The target was glutathione-specific gamma-glutamylcyclotransferase from Asteroidea.

Target sequence: MAPNYHLLPENYTDTTCLWVFGYGSLLWKPNFEYSTLEIGHVKGYVRRFWQGNTTHRGVPGKPGRVATLVKQDEGVTWGMAFLLKGEAQILDALSHLNTRECQLGGYTIHSTTFHPRKGSEHEVVVFTATPGCLNYMGPAPMATIASEILCSRGLSGHNLEYLFRLAETVRRLIPEDEDEHLFELEAATKKMLRRLSCRTPSQEMFAIPVKHSEESNNSLSKWPSTQPTLQGQMLTKSH

Starting nanobody, numbered sequentially: DVQLQASGGGSVQAGGSLRLSCVASQNTTFPVIMGWYRQVPGSQRERVALIGLITPSYAGSVEGRFTISRDNAKNSIYLQMNNLKPEDSAVYYCRALGFGAYWGQGTQVTVSS

Predicted complex (target, then binder):
Amino acid sequence: MAPNYHLLPENYTDTTCLWVFGYGSLLWKPNFEYSTLEIGHVKGYVRRFWQGNTTHRGVPGKPGRVATLVKQDEGVTWGMAFLLKGEAQILDALSHLNTRECQLGGYTIHSTTFHPRKGSEHEVVVFTATPGCLNYMGPAPMATIASEILCSRGLSGHNLEYLFRLAETVRRLIPEDEDEHLFELEAATKKMLRRLSCRTPSQEMFAIPVKHSEESNNSLSKWPSTQPTLQGQMLTKSH
Amino acid sequence: DVQLQASGGGSVQAGGSLRLSCVASQNTTFPVIMGWYRQVPGSQRERVALIGLITPSYAGSVEGRFTISRDNAKNSIYLQMNNLKPEDSAVYYCRALGFGAYWGQGTQVTVSS
Repeated sequence: MAPNYHLLPENYTDTTCLWVFGYGSLLWKPNFEYSTLEIGHVKGYVRRFWQGNTTHRGVPGKPGRVATLVKQDEGVTWGMAFLLKGEAQILDALSHLNTRECQLGGYTIHSTTFHPRKGSEHEVVVFTATPGCLNYMGPAPMATIASEILCSRGLSGHNLEYLFRLAETVRRLIPEDEDEHLFELEAATKKMLRRLSCRTPSQEMFAIPVKHSEESNNSLSKWPSTQPTLQGQMLTKSH
Repeated sequence: DVQLQASGGGSVQAGGSLRLSCVASQNTTFPVIMGWYRQVPGSQRERVALIGLITPSYAGSVEGRFTISRDNAKNSIYLQMNNLKPEDSAVYYCRALGFGAYWGQGTQVTVSS
């Protein structure tokens, strides 16, 4: 059942706009319609795999590790800002993001300033997870986070896919982002995969996708990430 | 499931001031965009002022005279209306957009010549 929206009439000239910032899976799979996007950064934040996930990239008792933003005075995190124009596009995207991020993911929404590669800064909304939420796992040694990623799978597929897609997307599209945490975690995880192959006869646990991003990657997921959902309420790319 | 309670309307002479208030019900998530629309009989509602979590915007006809503000702790917005003109007379409606779209009940503003 769809939410009870009281939209403006179709013939009303609607100039309402909203920008949504993504730093995780939104970079390759936003799953909502948007008007345009900008590449740029937010200041005062760093990306960290400190958020647990028990739906898309893990299960209860064996959560996956996905990204959140953590406040850090000198921090800089690059990503994409998605422009939503008009109430219908805004409400569709926010309803989708509420379900994925707030209700299932434990994130909350707030605003910050976005600095595009070119042009003037502007406000964005962003979903972040803070200490005290049920899914927040917090800091851990790099090897521990890598081990948790290797051992988790959820409705959207293996947690390795999340990590490798994020690293590949940032490397390919956002070379300005020298995120040491992300790339050290990628390297540590690849090292562990190589050691597993050498110690036991094993299949490739997870092929790194060669091709592009969103709609084509959801063949394994049963979670309705490929459609707006009926439950109240993403795509902050913290997944 | 957001409920909007608007208040502060009334009658005033041209040049006067009024302050409208709108309180959103406490729910798990704050509305992302809030604001005010107004309507005279026989016309569509027109935007007066909107405010995101921080940034306000205004219709040209009210810029410089009206000020929208937001108190996130009280989940409330306010519209300070100064130098009121007869053409500002209308029913004023609070609007909230977030994980849904909601209207408040209107409050009448009447500005006499």

All structures and binding effects described here were computed; none was measured.

The first candidate carried two mutations in the binder's CDR3, F to Y at position 99 and A to G at position 101. F99 had rested against the target's helical residues L94, N98 and C102, and A101 against target L91. The candidate was far inferior to the starting design by the score. It had no reliably predicted binding mode, and this result alone could not separate the added hydroxyl from the lost methyl group.

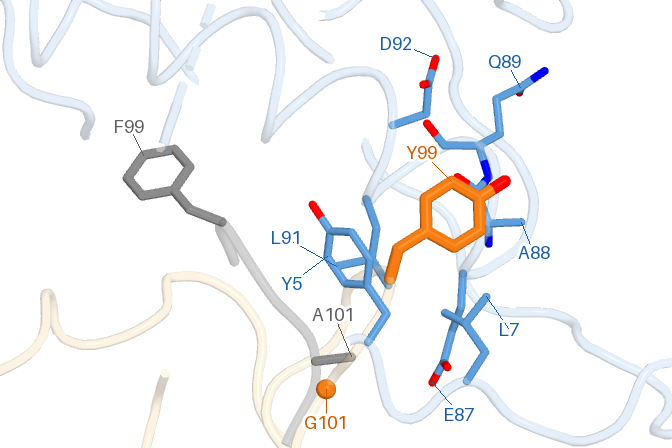
Binder mutations F to Y at position 99 and A to G at position 101 (old side chains gray, new orange) are overlaid on the earlier pose near target Y5, E87 and L91 (blue). The close-ups each come from a single predicted structure, whose polar contacts are dashed; the text follows the consensus of the predictions, so the two can differ.

F to Y at position 99 was then made alone, altering the ring that touched target L94, N98 and C102. A much weaker binder was expected, and its placement was uncertain. The hydroxyl was thus enough to do harm, perhaps because it was buried without a hydrogen-bond partner.

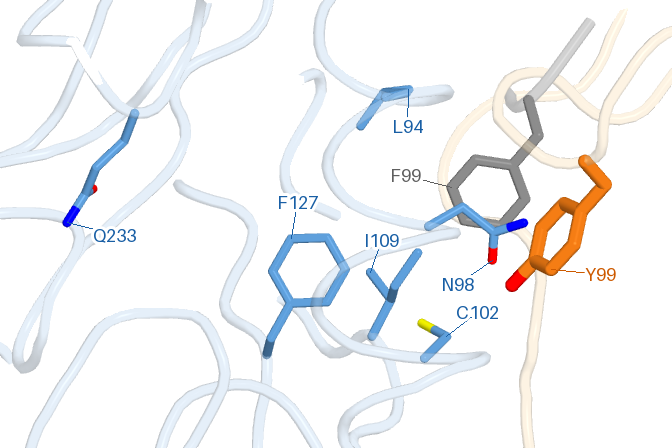
F to Y at binder position 99 is shown with target L94, N98, C102 and F127.

The next candidate combined L to I at position 97 with F to D at position 99. Binder L97 had contacted target E87 and L91, near F99's site. By the score, the pair was far inferior. No dependable complex emerged; a charge replacing the nonpolar ring was a plausible cause, although isoleucine's different branching may have contributed.

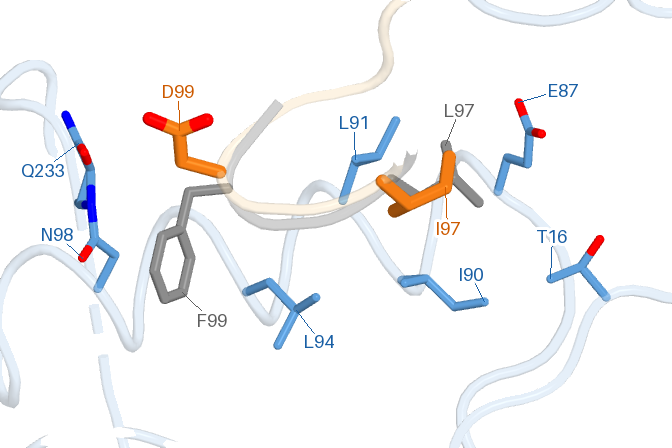
L to I at binder position 97 and F to D at position 99 are overlaid on the earlier pose near target E87, L91 and L94.

In CDR2, L to F at position 53 replaced a side chain lying against the target's strand residues H110 and S111. This candidate was superior by the score and became the best design so far. F53 kept those contacts and reached target V125, while binder F53 and T55 both gained backbone hydrogen bonds to target E123. The larger ring probably covered the strands more fully and helped seat the loop. Subsequent candidates were built on this design.

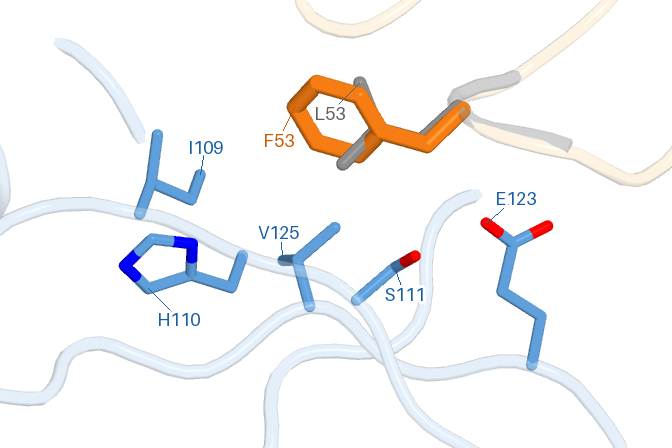
L to F at binder position 53 is shown with target H110, S111, E123 and V125.

G to Q at position 52 added a side chain where the binder had only grazed target E123. The candidate was expected to bind more weakly than the best design so far. Q52 hydrogen-bonded to the backbone of target C17, and the binder shifted. Its P56 met target Y5 and H6, and its R47 exchanged a hydrogen bond with target Y12 for one with T13. Binder I33 and Y37 lost contact with target L18 and L8, respectively, which apparently outweighed the gains.

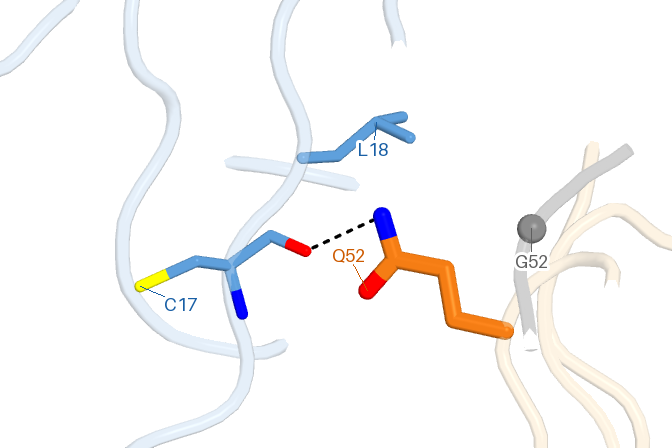
G to Q at binder position 52 is shown with target C17 and L18.

Another candidate paired R to A at position 95 with L to F at position 97. Binder R95 had formed a salt bridge with target E87 and a hydrogen bond to the backbone of target H6, while L97 had touched target E87 and L91. The result was far inferior by the score, with no trustworthy placement. Lost polar bonds, crowding by the ring, or both could have been responsible.

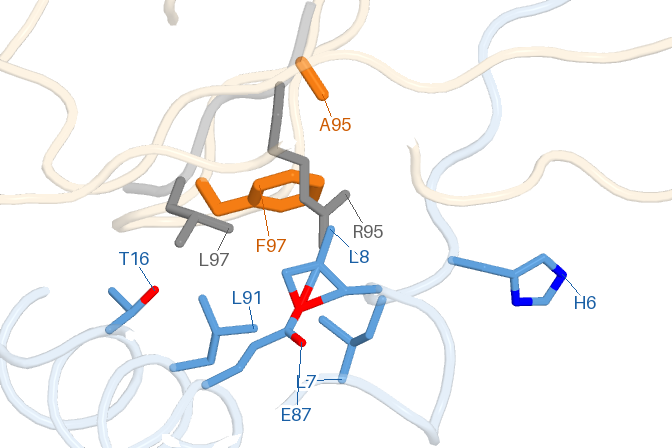
R to A at binder position 95 and L to F at position 97 are shown with target H6, E87 and L91.

T to P at position 55 changed a binder residue that had made backbone and side-chain hydrogen bonds to target E123. This candidate was expected to be a much weaker binder. Its position on the target was unresolved, plausibly because proline has neither a backbone NH nor a hydroxyl and also constrains the loop.

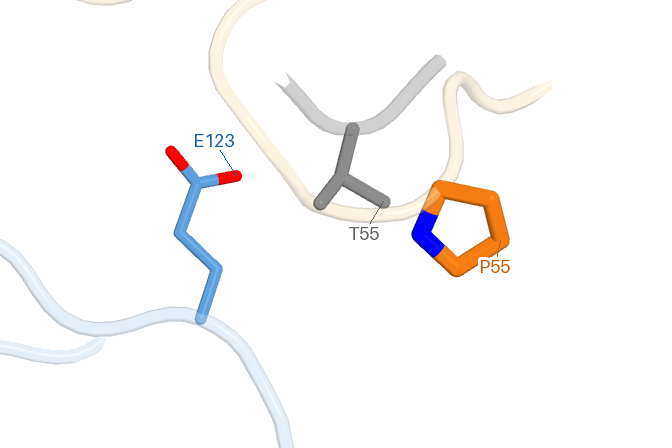
T to P at binder position 55 is overlaid on the earlier pose beside target E123.

T to N at position 28 was tested with T to S at position 55. Binder T28 had no persistent target contact, whereas T55 had bonded to target E123. By the score, this candidate was far inferior. Neither new residue engaged the target steadily, and binder F53 lost its backbone bond to E123. Threonine's methyl group may have helped orient the loop, though the mutations were not separated.

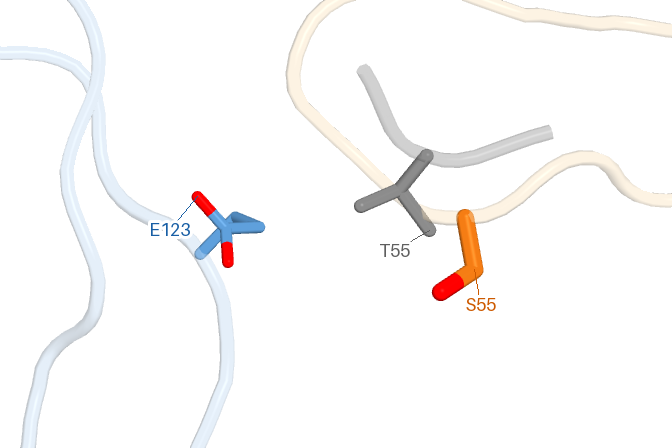
T to S at binder position 55 is shown with target E123.

F to L at position 53 and T to I at position 55 came next. Both old residues had bonded to target E123, and F53 had also covered target H110, S111 and V125. A weaker binder was expected. L53 retained only H110 and S111, and I55 lay against E123 without hydrogen bonding, suggesting that packing alone did not replace the lost interactions.

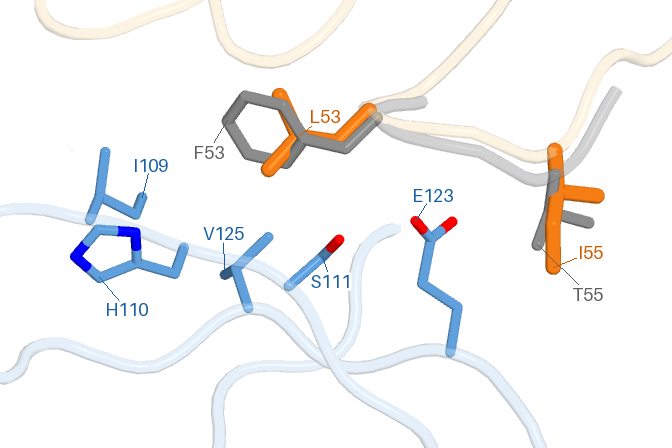
F to L at binder position 53 and T to I at position 55 are shown with target H110, S111, E123 and V125.

F to Y at position 99 was retested in the design carrying F53, where binder F99 touched target L94 and N98. It was far inferior to the best design so far by the score. Again no reliable complex was predicted, so the altered CDR2 apparently did not compensate for the hydroxyl.

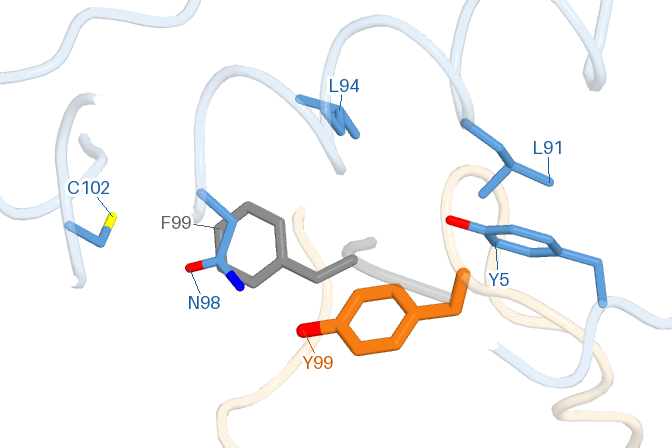
F to Y at binder position 99 is overlaid on the earlier pose near target L94, N98 and C102.

In CDR1, V to N at position 32 replaced a side chain nestled against target L18 and L94. The candidate was expected to be a far weaker binder and could not be placed with confidence. A polar amide was probably ill suited to these leucines, whose side chains offer no hydrogen bonds.

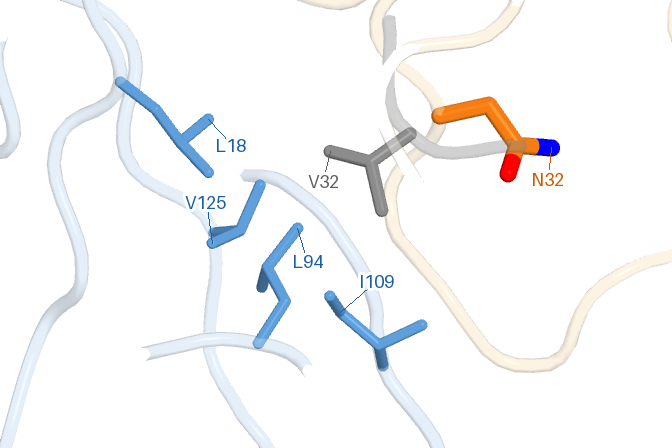
V to N at binder position 32 is overlaid on the earlier pose near target L18 and L94.

F to L at position 53 was then paired with Y to F at position 102. Binder F53 had engaged target H110, S111, V125 and E123, while Y102 had only brushed target N4. The combination was far inferior by the score. L53 kept just H110 and S111, F102 made no lasting contact, and binder Y37 lost target L8. Removing the ring at position 53 likely explained part of the decline, but the role of position 102 was unclear.

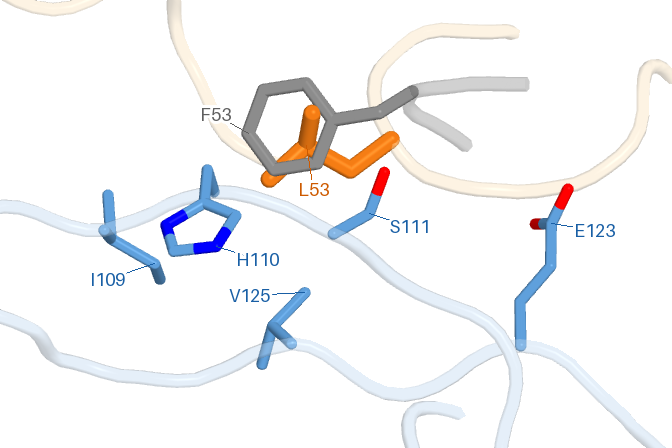
F to L at binder position 53 is shown with target H110, S111, E123 and V125.

A further candidate joined I to P at position 33 with F to Y at position 99. Binder I33 had contacted target L18, and F99 target L94 and N98. Much weaker binding was expected, and no credible arrangement was found. Because tyrosine alone had been so damaging, proline's effect could not be judged.

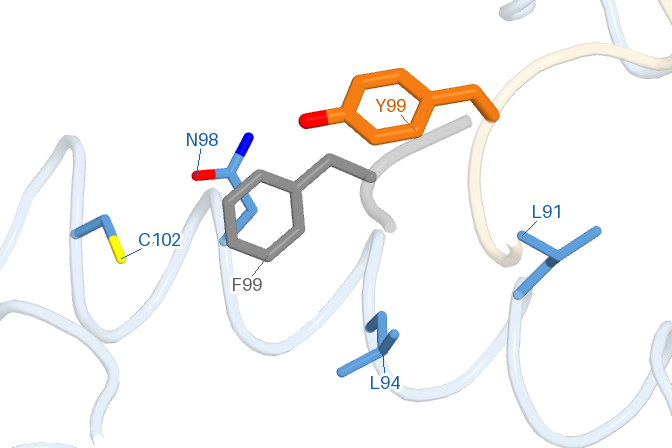
F to Y at binder position 99 is overlaid on the earlier pose near target L91, L94, N98 and C102.

G to N at position 100 altered a binder residue in marginal contact with target Y5 and L91. The candidate was essentially equivalent by the score, and the mutation was not kept. N100 only skimmed target M1, A2 and L91, consistent with a peripheral site offering room but little to gain.

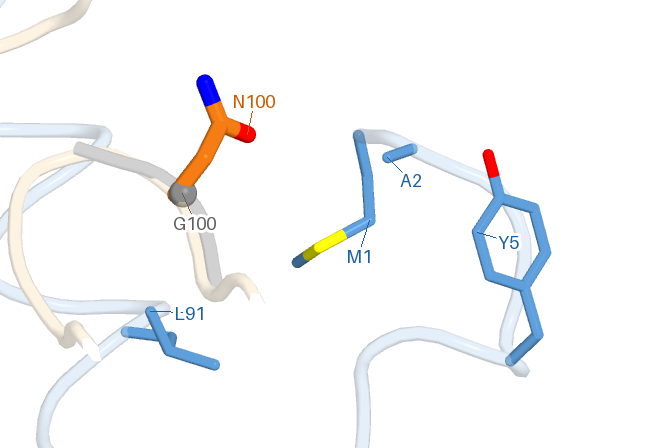
G to N at binder position 100 is shown with target M1, A2, Y5 and L91.

T to K at position 29 was combined with I to K at position 54. Binder T29 had lacked a stable contact, and I54 had made a backbone hydrogen bond to target E123. This candidate was expected to be a stronger binder, and both mutations were kept. K29 lightly touched target N98, and K54 preserved the backbone bond. These contacts did not explain the gain. Attraction between K54 and the acidic E123 was possible, but no salt bridge appeared and neither lysine was tested alone.

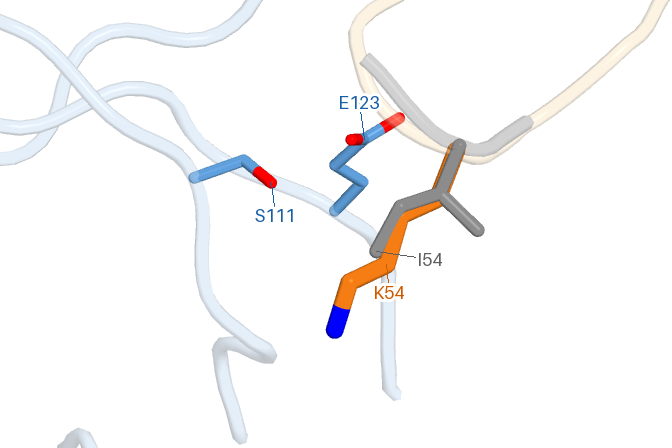
I to K at binder position 54 is shown with target S111 and E123.

The best design overall carried T to K at position 29, L to F at position 53 and I to K at position 54. It was far superior to the starting design by the score, with a confidently predicted interface.

Final sequence: DVQLQASGGGSVQAGGSLRLSCVASQNTKFPVIMGWYRQVPGSQRERVALIGFKTPSYAGSVEGRFTISRDNAKNSIYLQMNNLKPEDSAVYYCRALGFGAYWGQGTQVTVSS

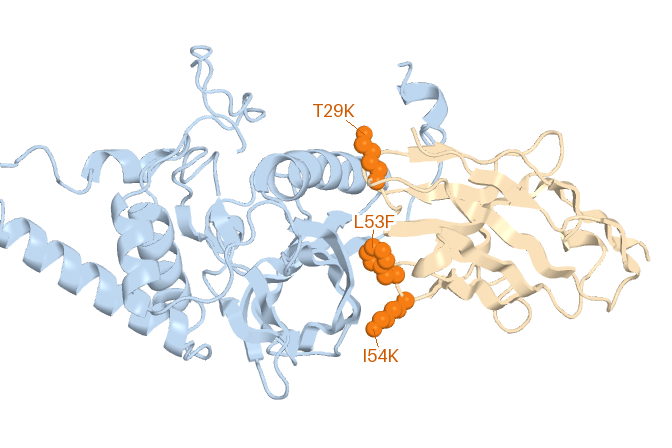
The final complex is shown with the target pale blue, the binder pale orange and the mutated side chains as orange spheres.

Overall, the predictions favored nonpolar binder side chains along the target's helical surface: V32 against target L94 and nearby L18, L97 and A101 against target L91, and F99 among target L94, N98, C102 and the strand residue F127. At the target's strands, they favored an aromatic ring at binder position 53 and threonine at 55, with positions 53 to 55 making backbone hydrogen bonds to target E123. Lysines at binder positions 29 and 54 were favored as a pair. The best design also retained the salt bridge from binder R95 to target E87 and the packing of binder Y37 and W103 on target L8, though none of these was tested individually. The predictions disfavored tyrosine at binder position 99, asparagine at 32, glutamine in place of G52 and proline at 55, as well as every tested combination that replaced F99 or T55.